Substitutions in a nanobody designed against a molybdopterin synthase sulfur carrier subunit

Target, the molybdopterin synthase sulfur carrier subunit from the TACK group: MMKIKVKFFALIRELAGTKEIEIECREGMKISDLLRELTNTLPDKFREYVFEGSEVSKSLIILVNGKGISEMKGLETELKDSDEIALLPPVSGG

Starting nanobody, numbered sequentially along the chain: DVQLVESGGGLVQPGGSLRLSCAASESLTDDSPIAWYRQGPGEQRELVAVIINPDMRIYADSVKGRFTISRDNAKNMVYLLMSNLRPEDTAVYYCNRGYNGPWGQGTQVTVSS

The structures and binding outcomes given here all come from computation, not measurement.

1. According to the structural model, I58F sharply decreases binding relative to the starting design, which is the first template. Binder Ile58, in CDR2, packs against Ile21 and Ile23 on a target strand. With phenylalanine, no reliable complex is obtained, possibly because the rigid ring is too bulky for this spot.

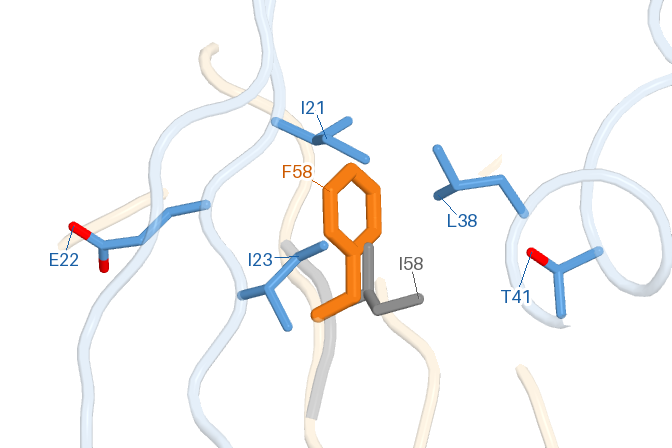
I58F overlaid on the template's pose near target Ile21, Ile23 and Leu38, with the old side chain gray, the new one orange and target residues blue. Each close-up shows one of several predicted models, with close polar atoms joined by dashes; the text goes by what most predictions agree on, which may be fewer bonds.

2. For R57H, predicted binding moves steeply downward. Arg57 in CDR2 forms a backbone-to-backbone hydrogen bond with target Glu24, whereas the variant has no dependable placement. Histidine could make the same bond, so that contact does not explain the loss. Arginine's positive charge may suit this acidic stretch of the target.

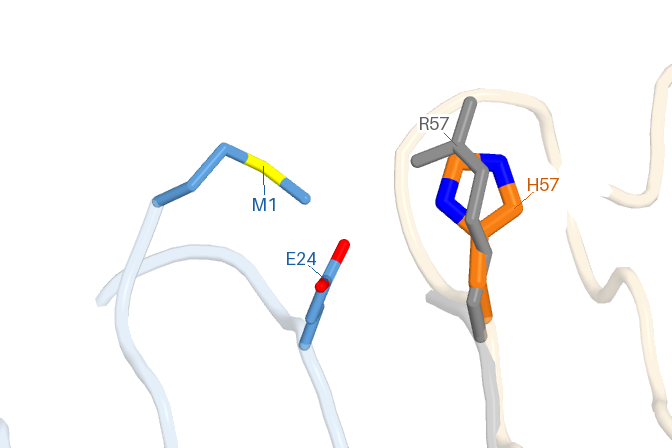
R57H with target Met1 and Glu24.

3. The I58L mutant is expected to bind much less avidly than the template. The packing of binder Ile58 on target Ile21 and Ile23 gives way to an uncertain binding mode. Leucine matches isoleucine in size, so shape may matter as well as bulk: isoleucine branches at the beta carbon, which favors an extended backbone.

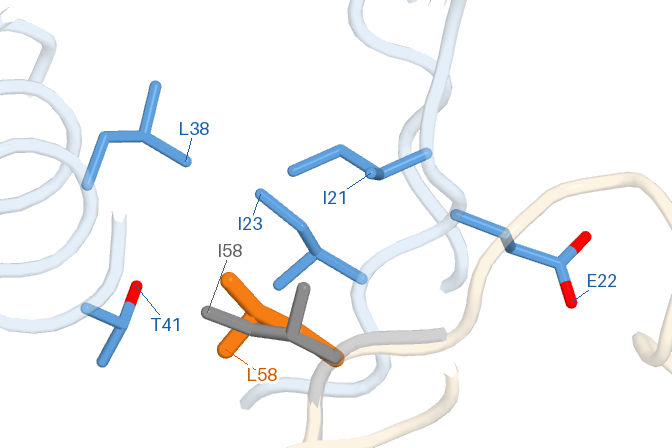
I58L with target Ile21, Ile23, Leu38 and Thr41.

4. For this binder, Y59F is predicted to help binding. The CDR2 residue keeps its backbone hydrogen bond to target Glu22 and now also packs against target Glu24, although framework Asp61 loses its backbone bond to target Glu20. Removing the hydroxyl may let the ring rest more easily against the nonpolar part of the Glu24 side chain. This variant becomes the template.

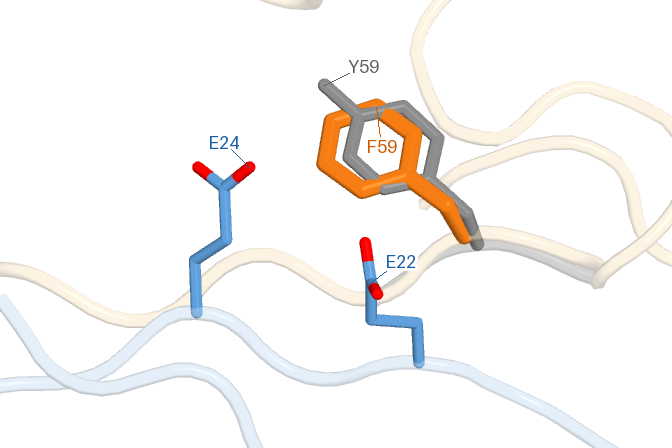
Y59F with target Glu22 and Glu24.

5. The D31S variant is predicted to bind more tightly than the template. Neither residue at this CDR1 position touches the target consistently, and binder Pro33 stops packing on target Thr41, so the contacts do not account for the gain. Removing a negative charge may ease the approach to an acidic surface. D31S is carried forward with Y59F.

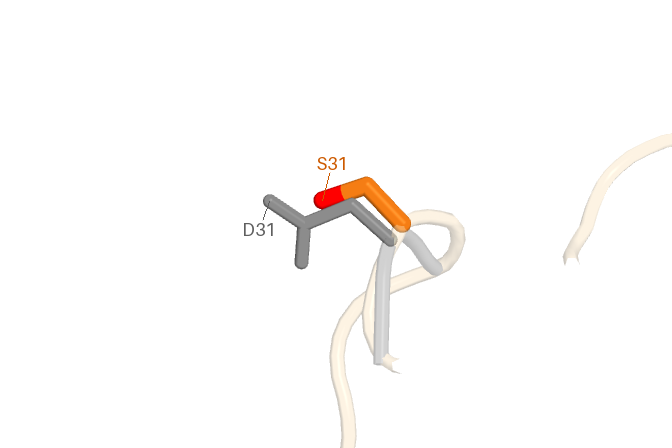
D31S, with no target residue near enough to be drawn.

6. The G101P variant is expected to show binding on par with the template. Neither glycine nor proline makes a lasting target contact from this CDR3 position, which appears to tolerate a stiffer backbone without profiting from it. The template keeps Gly101.

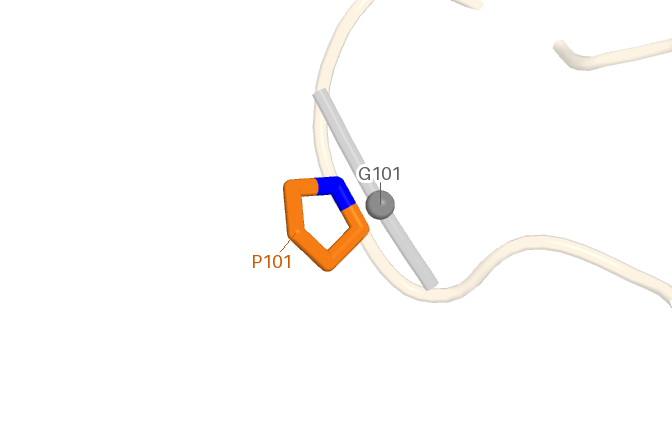
G101P, with no target residue within drawing range.

7. In the structural model, I52L decreases binding. Both isoleucine and leucine at this CDR2 position pack against Glu37 on the target helix, so the contact itself survives. The shifted branch point may give a poorer fit or alter the shape of CDR2. Ile52 stays.

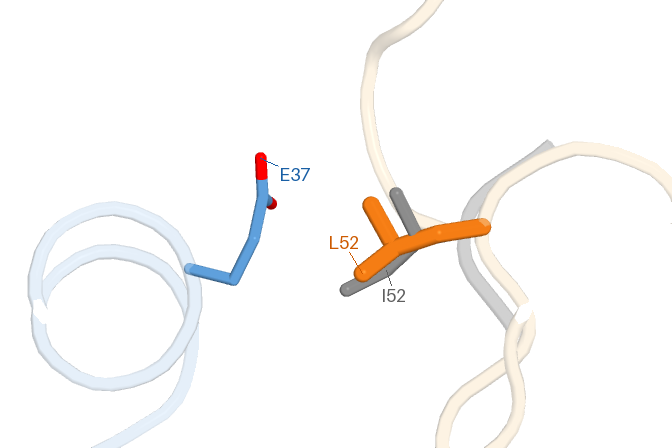
I52L with target Glu37.

8. For I58L, now made in the template carrying Y59F and D31S, the predicted direction of binding is downward. This time the complex holds, and binder Leu58 packs on target Ile21 and Ile23, as isoleucine does. The penalty is milder than in variant 3, but its recurrence suggests that isoleucine's shape suits the site better.

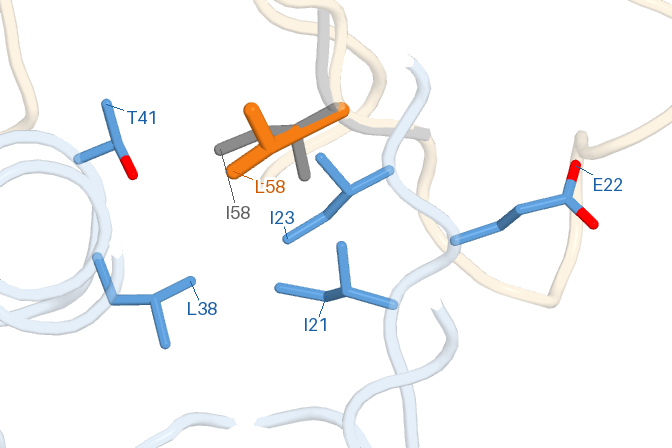
I58L in the updated template, with target Ile21, Ile23, Leu38 and Thr41.

9. The Y99L mutant is predicted to bind far less avidly than the template. Tyr99 in CDR3 packs against Leu42 and Pro43 in a target loop, while leucine only grazes these two and target Thr41. Binder Asn100 also loses its hydrogen bond to target Asp44. The broad aromatic ring probably covers this nonpolar patch and holds its neighbor in position.

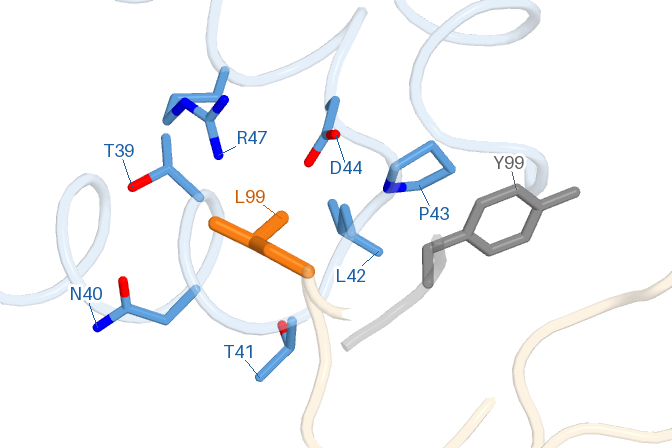
Y99L, with the template overlaid on the variant's pose, near target Thr41, Leu42, Pro43 and Asp44.

10. V50L is expected to hinder binding severely. Val50 in CDR2 packs on Thr41 of the target helix, and with leucine the model finds no convincing arrangement of the two proteins. A longer side chain may crowd a contact that valine fills neatly.

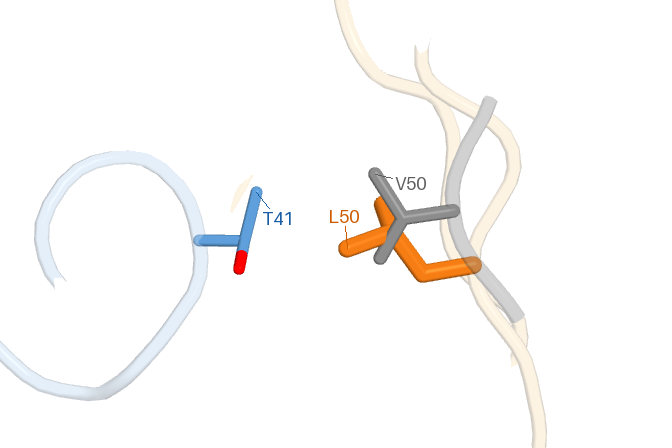
V50L with target Thr41.

11. As modelled, the R57A variant should bind much less tightly than the template. Binder Arg57 pairs with target Glu24 through the backbone, and alanine, like histidine, yields no trustworthy complex. The two results suggest that arginine's length or charge matters, even though its side chain shows no steady salt bridge.

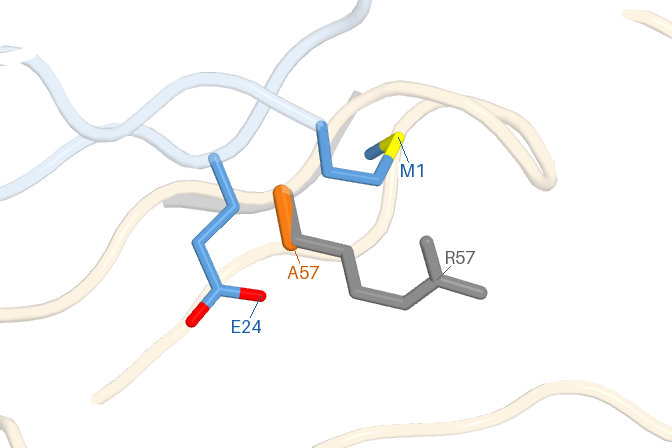
R57A with target Met1 and Glu24.

12. The V50Y variant is expected to show weaker binding than the template. Binder Tyr50 retains valine's packing on target Thr41 and adds hydrogen bonds to target Glu37 and Asn40, while binder Leu47 gains a contact with that same threonine. More contacts thus need not mean a better design. Both larger residues tried here fall short of valine, and the new polar bonds may only partly offset the cost of extra bulk.

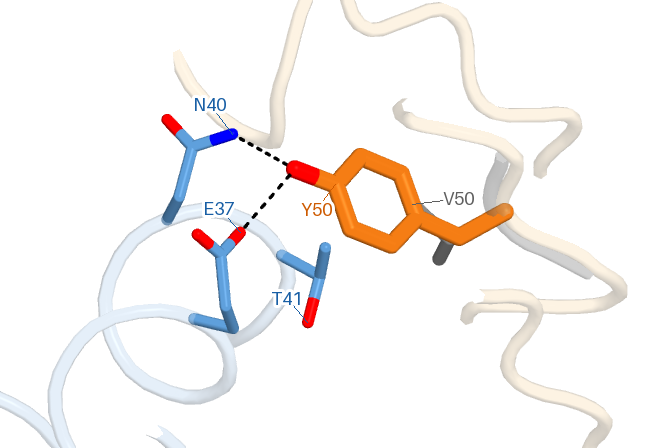
V50Y with target Glu37, Asn40 and Thr41.

13. According to the model, M56A greatly decreases binding. Met56 in CDR2 packs against target Ile23, Cys25, Met29 and Glu37, reaching between strand and helix. The alanine variant cannot be placed with confidence, probably because a methyl group leaves this largely hydrophobic space unfilled.

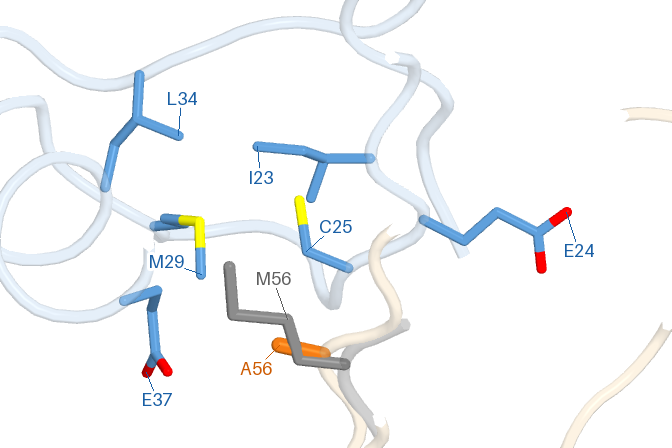
M56A with target Ile23, Cys25, Met29 and Glu37.

14. With F59P, predicted binding falls steeply. Binder Phe59 makes a backbone hydrogen bond with target Glu22 and packs on target Glu24, but the proline variant has no well-defined bound position. Proline lacks an amide hydrogen and bends the chain, so it likely disrupts the backbone pairing that both tyrosine and phenylalanine support.

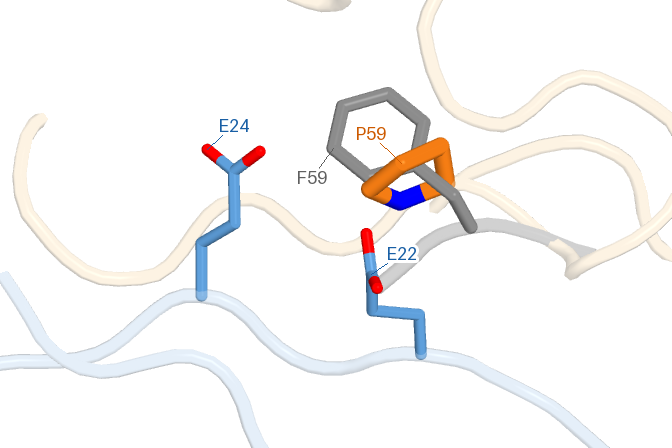
F59P overlaid on the template's pose, with target Glu22 and Glu24.

15. The R97Y mutant is computed to bind less avidly than the template. Arg97 in CDR3 has no persistent target contact, and tyrosine merely brushes target Asn40. The contacts leave the decline unexplained, although the lost positive charge or a change in loop support could contribute. Arg97 is retained.

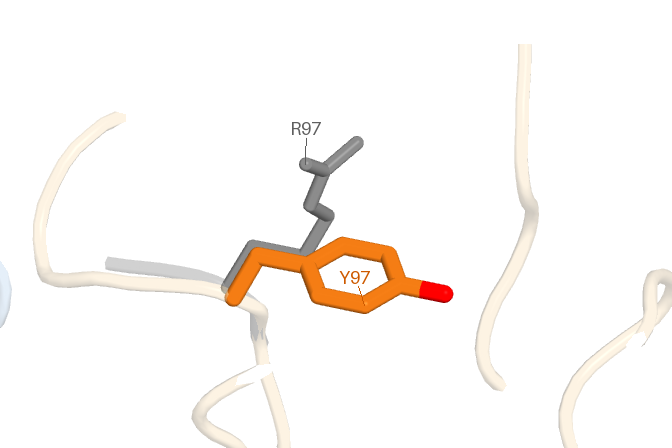
R97Y, with no target residue close enough to be shown.

16. For this binder, N100K is predicted to be roughly binding-neutral. Asn100 in CDR3 hydrogen-bonds to target Asp44, whereas lysine finds no steady partner despite being opposite in charge to that aspartate. Either the bond contributes little or general electrostatic attraction makes up for its loss. The template keeps Asn100.

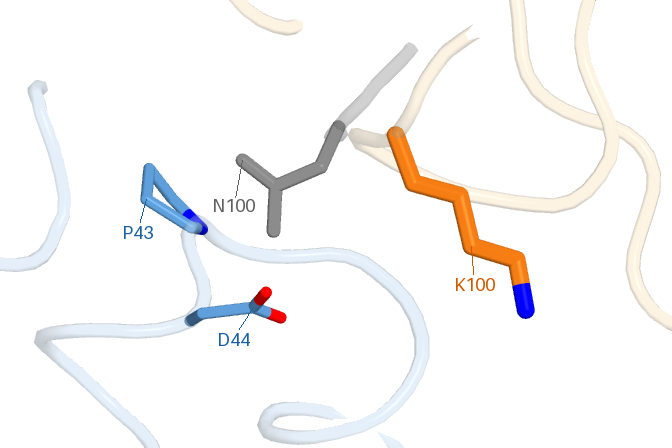
N100K with target Pro43 and Asp44.

17. The P33R variant is predicted to bind more tightly than the template. Pro33 in CDR1 has no stable target contact in this template, while arginine forms a salt bridge with target Glu37 and packs on target Asn40. Its long, positively charged side chain plausibly brings an idle position within reach of the helix. P33R is carried forward.

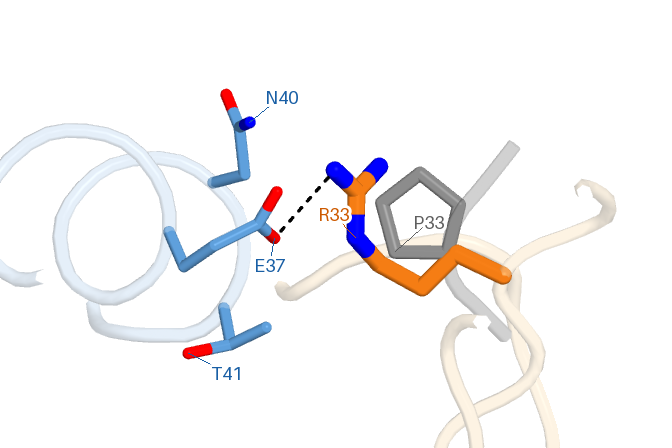
P33R with target Glu37, Asn40 and Thr41.

The best design combines D31S, P33R and Y59F and is predicted to bind far better than the starting nanobody, with a confidently modelled interface. In this complex, binder Asp61 again forms its backbone bond with target Glu20, and binder Phe59 no longer packs steadily on target Glu24, which makes the explanation offered for Y59F tentative.

Final sequence: DVQLVESGGGLVQPGGSLRLSCAASESLTDSSRIAWYRQGPGEQRELVAVIINPDMRIFADSVKGRFTISRDNAKNMVYLLMSNLRPEDTAVYYCNRGYNGPWGQGTQVTVSS

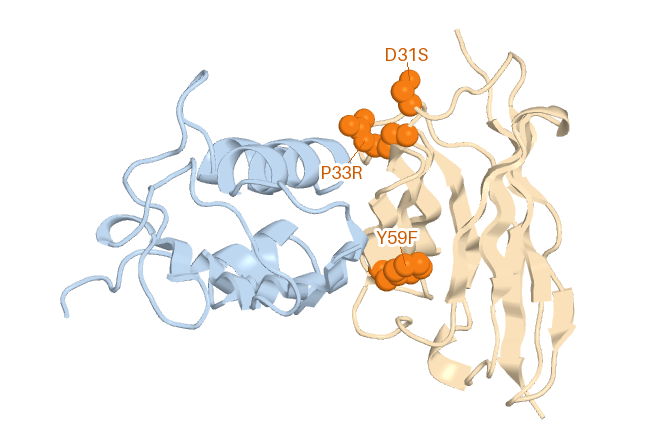
The final complex, with the target pale blue, the binder pale orange and the side chains that differ from the start as orange spheres.

The predictions favor a binder that pairs its backbone with the target strand, joining binder Arg57, Phe59 and Asp61 to target Glu24, Glu22 and Glu20, respectively. Among the residues tried, arginine does best at binder position 57 and phenylalanine at 59. Beside this pairing, the target's hydrophobic surface calls for a long nonpolar side chain such as Met56 and the beta-branched Ile58.

Against the target helix, the models prefer compact, branched residues, with binder Val50 on target Thr41 and binder Ile52 on target Glu37, together with binder Arg33 to pair with that glutamate. The aromatic binder Tyr99 is favored over leucine for covering target Leu42 and Pro43. Binder Tyr37 hydrogen-bonds to the backbone of target Thr41 and binder Asp55 forms a salt bridge with target Arg26, though neither is tested by substitution. Away from direct contact, serine is preferred to aspartate at binder position 31 and arginine to tyrosine at 97, while positions 100 and 101 tolerate the changes tried.

The predictions argue against proline in the paired backbone, against shortening binder Met56 or replacing binder Arg57, and against larger residues at binder positions 50 and 58. They also disfavor treating leucine as a safe stand-in for isoleucine or valine at this interface.